# Antibody Fv variants modelled against UPF0102 protein Xfasm12_1748

The target was UPF0102 protein Xfasm12_1748 from *Xylella fastidiosa*.

Target sequence: MLNRRDCGAAVEVAARRHLERAGLRWLASNVCFRGGELDLVMYDVMSVVFVEVRYRQQESHGSAAQSVDRRKRRKLVMAAQLFLQRHPFLAQVPCRFDVVEGAGRPLQLHWIRDAFRLDDC

Starting Fv, with its heavy (HC) and light (LC) chains each numbered sequentially: VH: QVQLQQSGPRLVRPSQTLSLTCAISGDSVSRDPIQWSWIRQSPSRGLEWLGRTYYAVKWYNDYAVSVKSRITVNPDTSRNQFTLQLNSVTPEDTALYYCARGLERNTILSPAFAYWGQGTLVTVSS VL: QSALTQPASVSGSPGQSITISCTGTSSDSKRSGNVSWYQQHPDKAPKVLLYEVSKRPSGVSSRFSGSKSGNTASLTISGLQAEDQADYHCSSPLSLDTIVFGGGTKLTVL

This is the structural model for those sequences.
């Protein structure tokens, strides 16, 4: 029987696999900086895709894109900028922020493409 | 212990296809996301990365721009090996060829070649 | 012709510390982030010393250390020993499908 930490890790692995099956290429996971972290970094043909992975036990709490507040968005943007500084050849590639929300038993994934942009902060 | 054993011809004629094999022991060519590369070395160009294959949900290939039109790197899971094919060779393809495996946590952003084959000197001449 | 420039040779005496540089000189190589270092003795395959600028794989002596400042990565060998006489190569990704090596540096132990 999985505990809450195992469920969170399982959702992140499922999200990565879901995105890979959709044709995105995995670049990094769980990248930590002083001011924040990035759950998944993927590559689409045209973009670097920063993916926030969330798990909800109930879907009554609205969509994942609506639940990513302004403070969280600023932390994600800062972490993304630091990541791009660490990998400069990606800095000229367009980027976007996606959300993958896992919910329910059995696990269901909802992928929200382009949930916000760098200038939404 | 991971070991990489290379095989293939040492002499290839211009315009022919160079084919090399890298047999893997102590690991699996399909292990996600371990990267399997071909690298060559010559006095005039030094070390030169040619391309790679790796499995992550599906198979990926990446090839150096300089050889992209002529190269294929193929995994063979049944024999636990991967191969290099380089078409239409010229004398400038004369080099010592290595296969190499990445580190356990190596990503495509942070390549590092931790295990190397013994090298195969391939001469391209008539 | 390499996008990563290394000195052709360096030398040092036993017990000294030496540094080998690896500099990105093209617009693409100035944008590279991670650097790995390899030691190669004559007639042998390269051996990884460092990856991600400064990380050492298991089994690599702590005498080998790495750093990066701007477009220049450095390999430092402290307590130089006769067996350190070899060629040293740096490597860095320029894109998702382009990895380059420096031209190599021959280290002579005097």
């Amino acid at each position: 029987m999985l505990n809450r930490r195992d469920c969170g890790a399982a959702v992140e692995v499922a999200a990565r696999r879901h995105l890979e099956r959709a044709g995105l290429r995995w670049l990094a996971s769980n990248v930590c900086f002083r001011g924040g972290e990035l759950d998944l970094v993927m590559y689409d043909v045209m973009s670097v895709v920063f993916v926030e992975v969330r798990y909800r036990q109930q879907e009554s709490h609205g969509s994942a894109a609506q639940s990513v507040d302004r403070r969280k968005r600023r932390k994600l943007v800062m972490a993304a900028q630091l990541f791009l500084q660490r990998h400069p050849f990606l800095a000229q590639v367009p980027c976007r922020f996606d959300v993958v929300e896992g919910a329910g038993r059995p696990l269901q994934l909802h992928w929200i493409r382009d949930a916000f942009r760098l200038d939404d902060c | 212990q991971v070991q990489l054993q290379q095989s293939g011809p040492r002499l290839v004629r211009p315009s022919q296809t160079l084919s090399l094999t890298c047999a893997i022991s102590g690991d699996s060519v399909s292990r996600d996301p371990i990267q399997w590369s071909w690298i060559r070395q010559s006095p005039s160009r030094g070390l030169e990365w040619l391309g790679r294959t790796y499995y992550a949900v599906k198979w990926y290939n990446d090839y150096a721009v300089s050889v992209k039109s002529r190269i294929t790197v193929n995994p063979d899971t049944s024999r636990n090996q991967f191969t290099l094919q380089l078409n239409s060779v010229t004398p400038e393809d004369t080099a010592l060829y290595y296969c190499a495996r990445g580190l356990e946590r190596n990503t495509i952003l942070s390549p590092a070649f931790a295990y190397w084959g013994q090298g195969t000197l391939v001469t391209v001449s008539s | 012709q390499s996008a990563l420039t290394q000195p052709a040779s360096v030398s040092g005496s036993p017990g000294q510390s030496i540094t080998i540089s690896c500099t990105g000189t093209s617009s693409d190589s100035k944008r590279s982030g991670n650097v790995s270092w390899y030691q190669q003795h004559p007639d042998k395959a390269p051996k990884v010393l460092l990856y991600e600028v400064s990380k050492r794989p298991s089994g690599v002596s702590s005498r080998f250390s790495g750093s990066k400042s701007g477009n220049t990565a450095s390999l430092t060998i402290s307590g130089l020993q006769a067996e350190d006489q070899a060629d040293y190569h740096c490597s860095s990704p320029l894109s998702l499908d382009t990895i380059v090596f420096g031209g190599g540096t021959k280290l002579t132990v005097l």

All structures and binding effects described here were predicted by computation, and none is an experimental measurement.

## 1. HC Pro33Val, HC Lys58His and LC Arg31Glu

The mutant combining HC Pro33Val, HC Lys58His and LC Arg31Glu was strongly disfavored by the calculation relative to the starting Fv, which remained the parent sequence. In the parent, LC Arg31 of CDR-L1 lay against target Pro88 and Gln92 and shared a backbone hydrogen bond with target Phe89. HC Pro33 only grazed target Arg16 and Trp26, and HC Lys58 had no persistent partner. The mutant could not be placed reliably on the target. Charge reversal at the most engaged of these positions was a plausible cause, although the mutations were not separated.

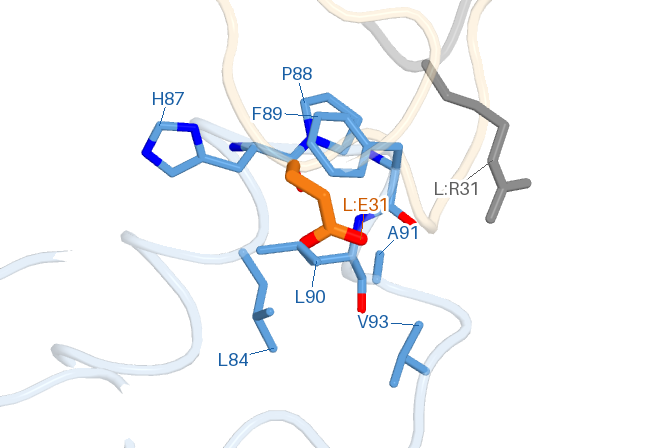
LC Arg31Glu overlaid on the parent pose near target Pro88 and Phe89, with the old side chain in gray, the new one in orange and target residues in blue. Here and below, any dashes link polar atoms that lie close in one sampled model; the discussion ignores those that don't recur across predictions.

## 2. HC Ala56Asn, HC Leu109Tyr and LC Ser32Asp

Predicted affinity fell sharply with HC Ala56Asn, HC Leu109Tyr and LC Ser32Asp, and none was retained. HC Leu109 of CDR-H3 had nestled among target Leu27, Phe83, His87 and Phe89, a largely hydrophobic cluster well matched to an aliphatic side chain. HC Ala56 and LC Ser32 had made only marginal contact with target Glu20 and Pro88, respectively. No dependable binding geometry emerged for the mutant. Crowding by the larger tyrosine may have been responsible, but this combination alone could not establish that.

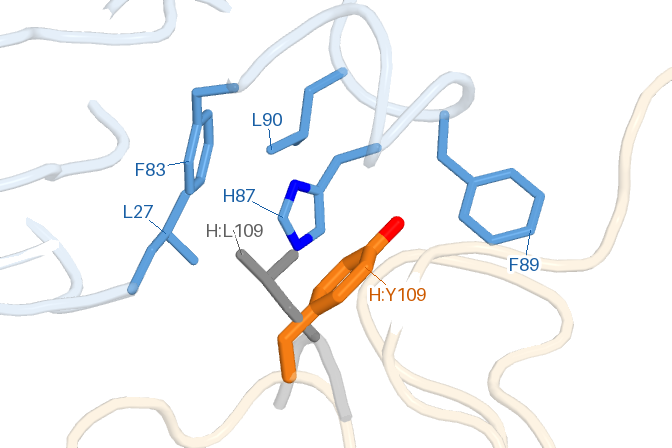
HC Leu109Tyr with target Leu27, Phe83, His87, Phe89 and Leu90.

## 3. LC Ser95Tyr

LC Ser95Tyr gave a poorer predicted binder and was set aside. The serine, in CDR-L3, had only brushed target Phe89. Although a tyrosine might in principle pack with that ring, the orientation of the mutant on the target was uncertain. The slight original contact did not explain the loss.

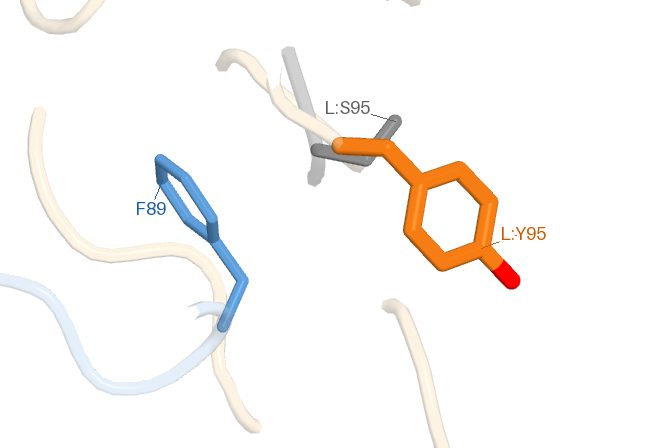
LC Ser95Tyr beside target Phe89.

## 4. HC Lys58Thr

HC Lys58Thr left predicted affinity essentially unchanged, and the parent sequence was kept. Neither lysine nor threonine at this CDR-H2 position engaged the target consistently, which probably explains why the positive charge was dispensable. Elsewhere, HC Thr107 came to rest against target Leu27, without evident benefit.

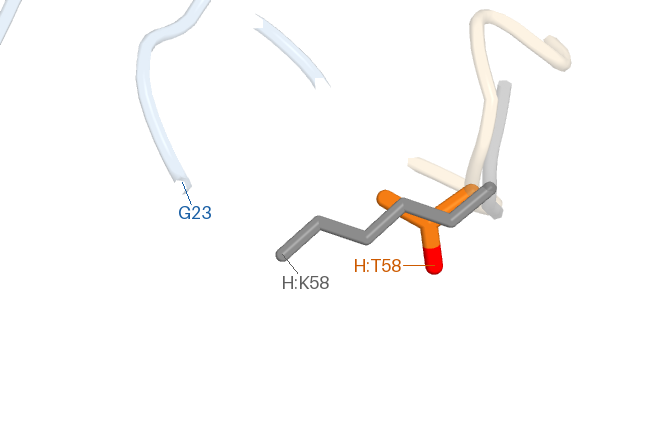
HC Lys58Thr shown with target Gly23.

## 5. LC Leu96Asp

LC Leu96Asp was predicted to destabilize the complex severely and was rejected. This CDR-L3 leucine had packed against the rings of target Tyr43 and Phe89, whereas the aspartate mutant had no well-defined bound arrangement. Aspartate offers little nonpolar surface and is costly to remove from water, so it was probably ill suited to this aromatic patch.

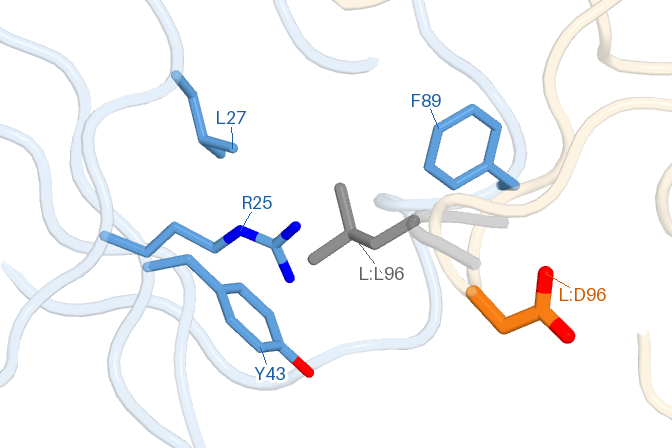
LC Leu96Asp overlaid on the parent pose, with target Arg25, Leu27, Tyr43 and Phe89.

## 6. HC Ile108Asp

The modelled interface deteriorated with HC Ile108Asp, which was not carried forward. The CDR-H3 isoleucine had lain across Arg25 and Leu27 on a target strand. An aspartate might have paired with the arginine, but the calculation produced no trustworthy complex to support such a pairing. The result suggested that this position is better used to cover the leucine and the aliphatic part of the arginine with a nonpolar group.

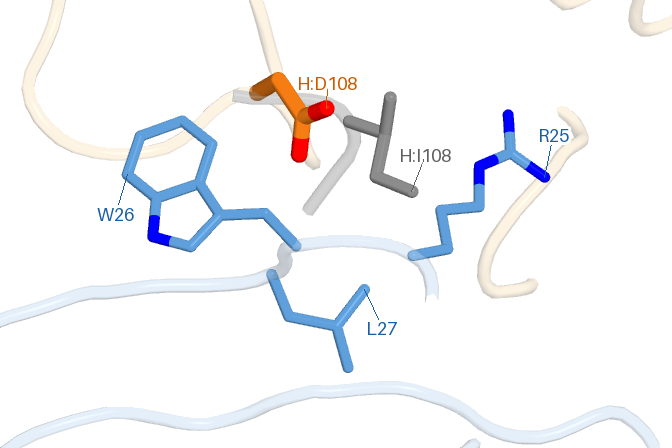
HC Ile108Asp superimposed on the parent pose beside target Arg25, Trp26 and Leu27.

## 7. HC Ala56Tyr, HC Ile108Asp and LC Pro93Met

Together, HC Ala56Tyr, HC Ile108Asp and LC Pro93Met made a much poorer predicted binder, and the parent sequence stood. In the parent, HC Ala56 of CDR-H2 just reached target Glu20, HC Ile108 covered target Arg25 and Leu27, and LC Pro93 of CDR-L3 leaned on target Phe89. The binding mode of the mutant was unresolved. Because HC Ile108Asp alone had cost less, one or both of the bulkier replacements probably added to the penalty.

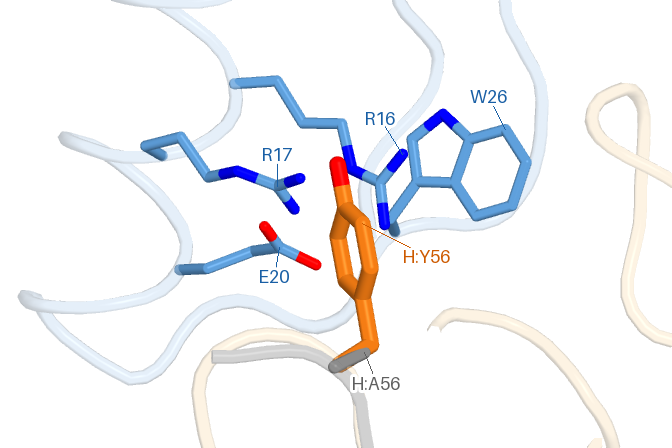
HC Ala56Tyr overlaid on the parent pose, with target Arg16, Arg17, Glu20 and Trp26.

## 8. LC Ser95Arg

LC Ser95Arg was neither favored nor disfavored by the calculation and was not adopted. Like serine, arginine made only glancing contact with target Phe89. HC Thr107 gained packing against target Leu27 and a hydrogen bond to its backbone, with no net advantage. Tolerance of arginine argued that size alone had not caused the tyrosine penalty; a flexible side chain may be accommodated where a rigid ring is not.

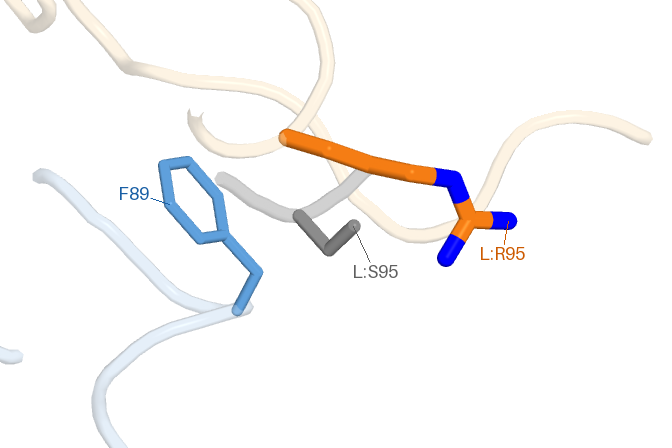
LC Ser95Arg beside target Phe89.

## 9. HC Val57Lys, HC Tyr60Gln and HC Ile108Leu

With HC Val57Lys, HC Tyr60Gln and HC Ile108Leu, predicted affinity fell steeply, and the mutant was discarded. In CDR-H2, HC Val57 had rested on Glu20 and Arg21 of a target helix, while HC Tyr60 had hydrogen-bonded to the backbone of target Leu24 and lain along target Arg25. HC Ile108 had contacted target Arg25 and Leu27.

The new contacts could not be assigned with confidence. Lysine may have been repelled by target Arg21, glutamine lacks the flat face of tyrosine, and leucine branches differently from isoleucine, so any of the mutations could have contributed.

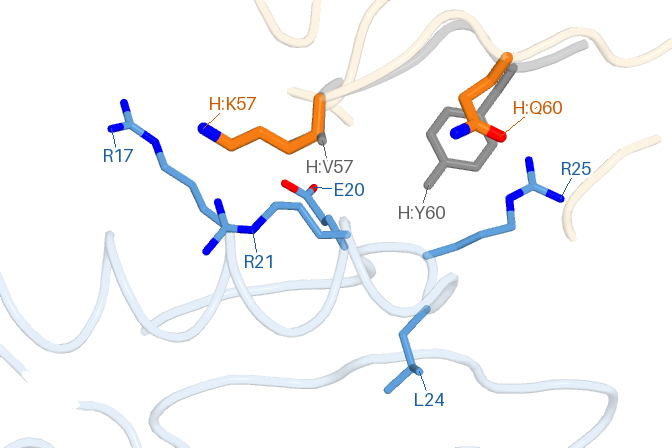
HC Val57Lys and HC Tyr60Gln with target Glu20, Arg21, Leu24 and Arg25.

## 10. HC Tyr54Met, LC Leu94Ala and LC Leu96Ile

The combination of HC Tyr54Met, LC Leu94Ala and LC Leu96Ile was favored by the calculation and became the parent sequence. LC Ile96 preserved the contacts of leucine with target Tyr43 and Phe89 and also reached target Leu27. LC position 94 stayed at the fringe of target Phe89. In CDR-H2, HC Tyr54 had hydrogen-bonded to target Arg25, whereas methionine found no stable partner. HC Thr107 acquired a hydrogen bond to the backbone of target Leu27 and packing against target Ala28.

Closer engagement around target Leu27 may have outweighed the lost hydrogen bond, but the gain could not be assigned to any single mutation.

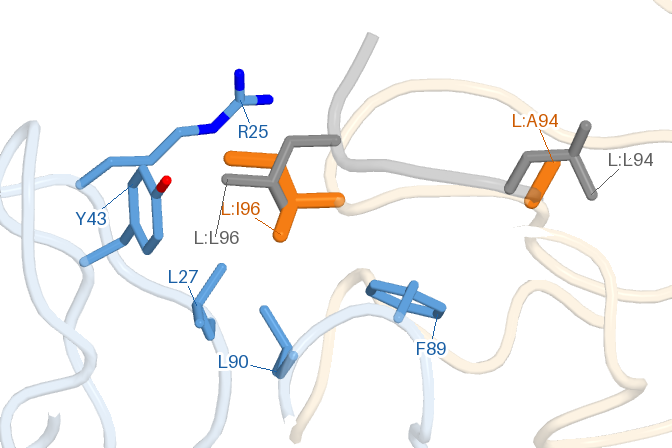
LC Leu96Ile and LC Leu94Ala with target Leu27, Tyr43, Phe89 and Leu90.

## 11. LC Ile96Glu

LC Ile96Glu was strongly disfavored relative to the new parent sequence, so isoleucine was kept. It had bridged target Leu27, Tyr43 and Phe89, and with glutamate the Fv no longer settled into a reliable position. A longer acidic side chain thus fared as aspartate had, supporting the inference that this hydrophobic patch accommodates a carboxylate poorly.

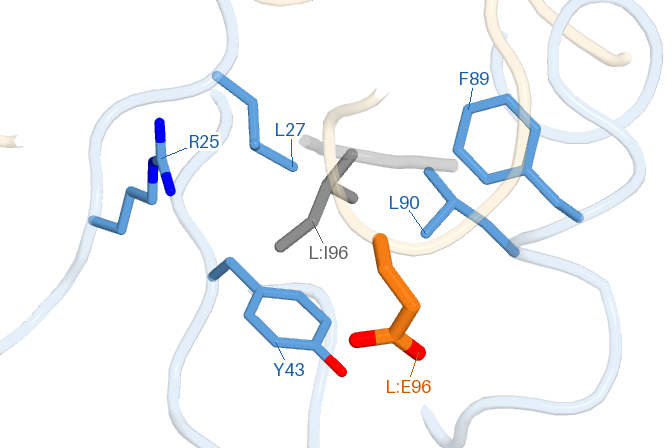
LC Ile96Glu superimposed on the parent pose near target Leu27, Tyr43 and Phe89.

## 12. HC Leu109Tyr

On its own, HC Leu109Tyr was predicted to destabilize the complex greatly and was not retained. Leucine had contacted target Leu27, Phe83, His87 and Phe89; tyrosine kept only His87 of these and picked up Leu90.

Other contacts appeared: a hydrogen bond from HC Tyr60 to target Glu20, packing of LC Ile96 against target Leu90, and a salt bridge from LC Asp97 to target Arg25. These scattered changes suggested that the Fv had shifted to make room for the ring, and that the new interactions could not replace the fit of leucine.

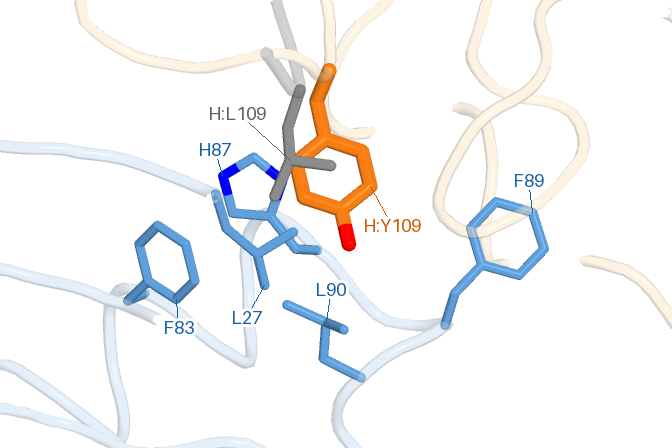
The single mutation HC Leu109Tyr among target Leu27, Phe83, His87, Phe89 and Leu90.

## 13. HC Leu109His

HC Leu109His yielded a far poorer predicted binder, leaving the parent sequence unchanged. Without the leucine that had joined target Leu27 to target Phe83, His87 and Phe89, no convincing bound structure was obtained. Histidine and tyrosine are both planar and more polar than leucine, so the site appeared to prefer aliphatic shape and character.

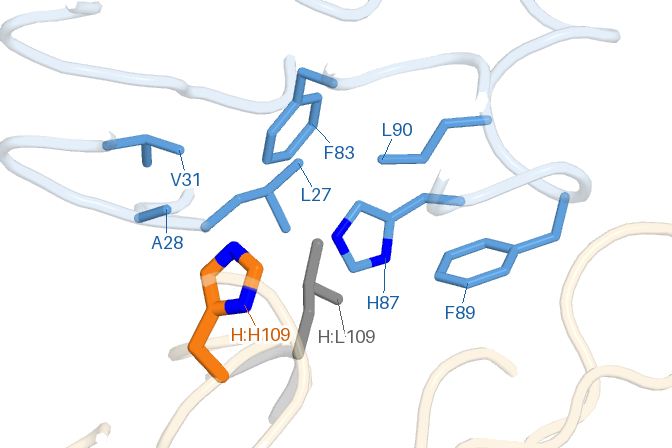
HC Leu109His with target Leu27, Phe83, His87 and Phe89.

## 14. HC Pro33His

The modelled interface improved with HC Pro33His, which was incorporated into the parent sequence. In the preceding parent, this CDR-H1 proline had packed against target Trp26. Histidine maintained that contact and added hydrogen bonds to Arg16 and Glu20 on the target helix. An imidazole ring can both donate and accept hydrogen bonds while presenting a flat surface, which probably suited a site where opposite charges adjoin an aromatic residue.

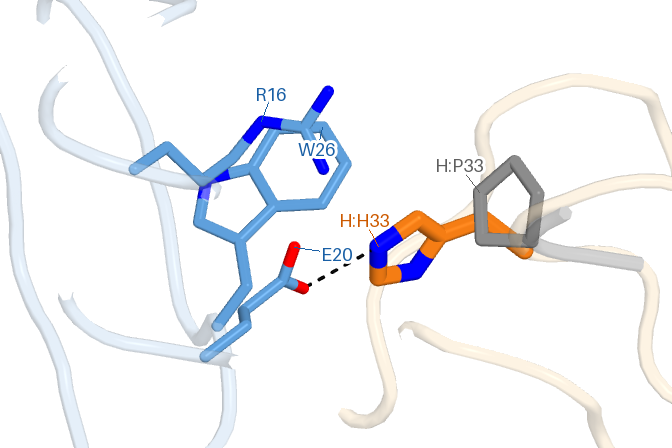
HC Pro33His with target Arg16, Glu20 and Trp26, the previous Fv being overlaid on the mutant pose.

## 15. HC Val57Ala

Predicted affinity held about level with HC Val57Ala, and valine was retained. Alanine still contacted target Glu20 and Arg21, suggesting that a small side chain was sufficient against this helix. A backbone hydrogen bond between LC Gly33 and target Arg86, present in the parent sequence, disappeared without apparent cost.

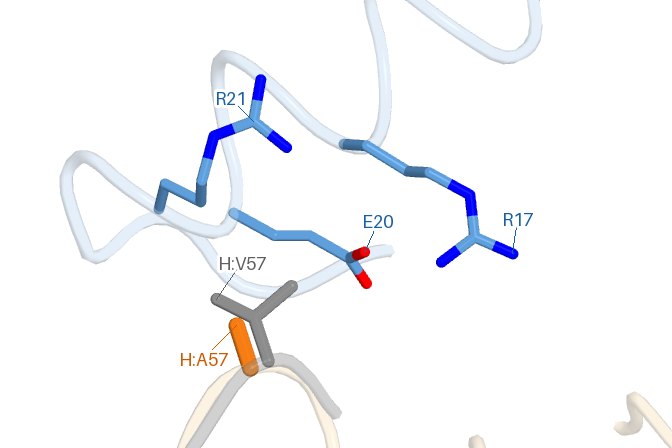
HC Val57Ala with target Arg17, Glu20 and Arg21.

## 16. LC Ile96Val

LC Ile96Val gave a predicted binder comparable to the parent sequence and was not taken forward. In this parent, isoleucine contacted target Leu27, Tyr43, Phe89 and Leu90, whereas the shorter valine reached only Tyr43. The backbone hydrogen bond from LC Gly33 to target Arg86 was also lost. The reduced contacts did not account for the neutral outcome, although comparison with the acidic mutants suggested that nonpolar character mattered more here than reach.

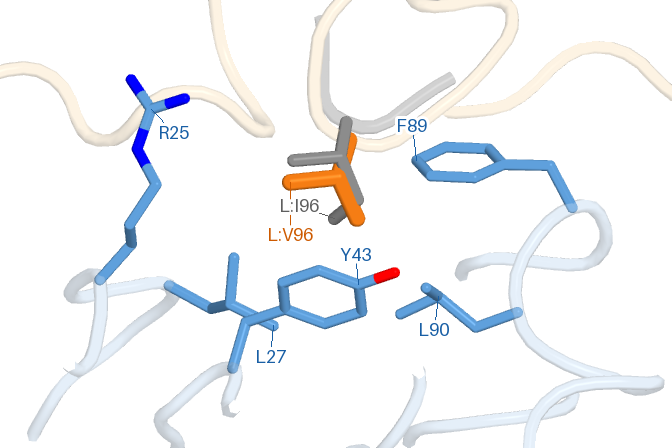
LC Ile96Val with target Leu27, Tyr43, Phe89 and Leu90.

## 17. HC Met54Tyr

HC Met54Tyr, a return to the starting residue, was predicted to stabilize the complex and was accepted. Methionine had only skimmed target Arg25, and tyrosine restored the hydrogen bond to it, while the backbone bond between LC Gly33 and target Arg86 was lost. The tyrosine hydroxyl probably supplied a polar partner that methionine could not. In hindsight, mutant 10 was likely favored in spite of HC Tyr54Met.

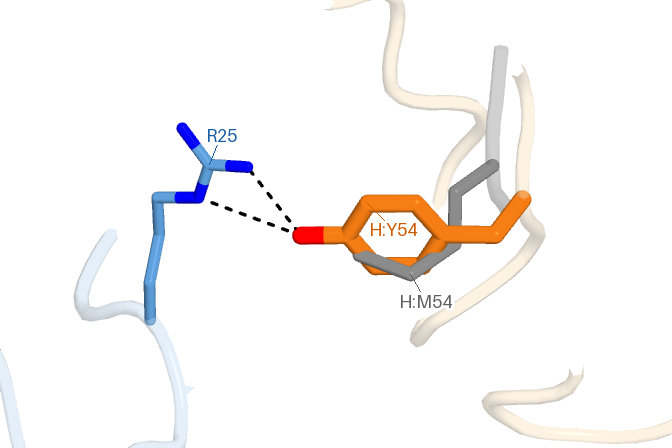
HC Met54Tyr beside target Arg25.

## Highest-ranked design and target preferences

Mutant 17 ranked highest overall and was a far better predicted binder than the starting Fv, from which it differed by HC Pro33His, LC Leu94Ala and LC Leu96Ile. Its interface was modelled with confidence.

Final sequence: VH: QVQLQQSGPRLVRPSQTLSLTCAISGDSVSRDHIQWSWIRQSPSRGLEWLGRTYYAVKWYNDYAVSVKSRITVNPDTSRNQFTLQLNSVTPEDTALYYCARGLERNTILSPAFAYWGQGTLVTVSS VL: QSALTQPASVSGSPGQSITISCTGTSSDSKRSGNVSWYQQHPDKAPKVLLYEVSKRPSGVSSRFSGSKSGNTASLTISGLQAEDQADYHCSSPASIDTIVFGGGTKLTVL

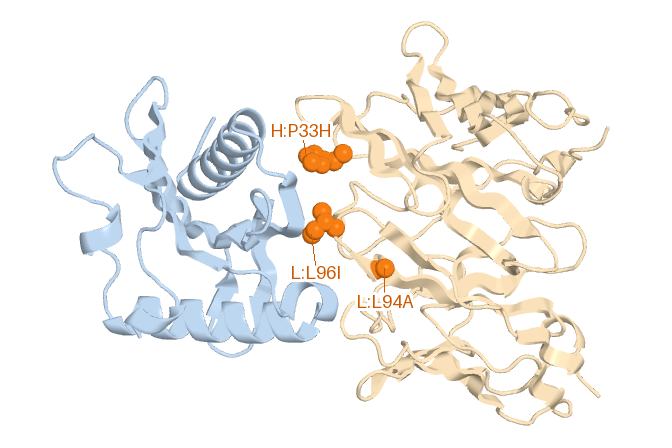
The whole final complex, with the target in pale blue, the Fv in pale orange and side chains differing from the start as orange spheres.

The predictions favored aliphatic side chains over the target surface formed by Leu27, Tyr43, Phe83, His87 and Phe89. The preferred residues were leucine at HC 109, isoleucine at HC 108, and isoleucine or valine at LC 96. Around them, LC Pro93 met target Phe89, LC Arg31 met target Pro88, and HC Thr107 hydrogen-bonded to the backbone of target Leu27.

At the charged part of the site, the calculation favored rings able to form hydrogen bonds. HC Tyr54 bonded to target Arg25, and HC His33 packed against target Trp26 while bonding to Glu20, although its bond to Arg16 was absent from the final model. Salt bridges linked HC Asp32 to target Arg16 and Arg17, and framework HC Asp62 to target Arg25, which also lay against HC Tyr60 and near the like charge of HC Arg52. These supporting positions were not tested individually.

The predictions argued against acidic residues at LC 96, aspartate at HC 108, tyrosine or histidine at HC 109, and tyrosine at LC 95. They tolerated alanine at HC 57, threonine at HC 58 and arginine at LC 95. Overall, they favored keeping the hydrophobic contacts aliphatic and uncharged while supplying hydrogen-bond partners to target Glu20 and Arg25.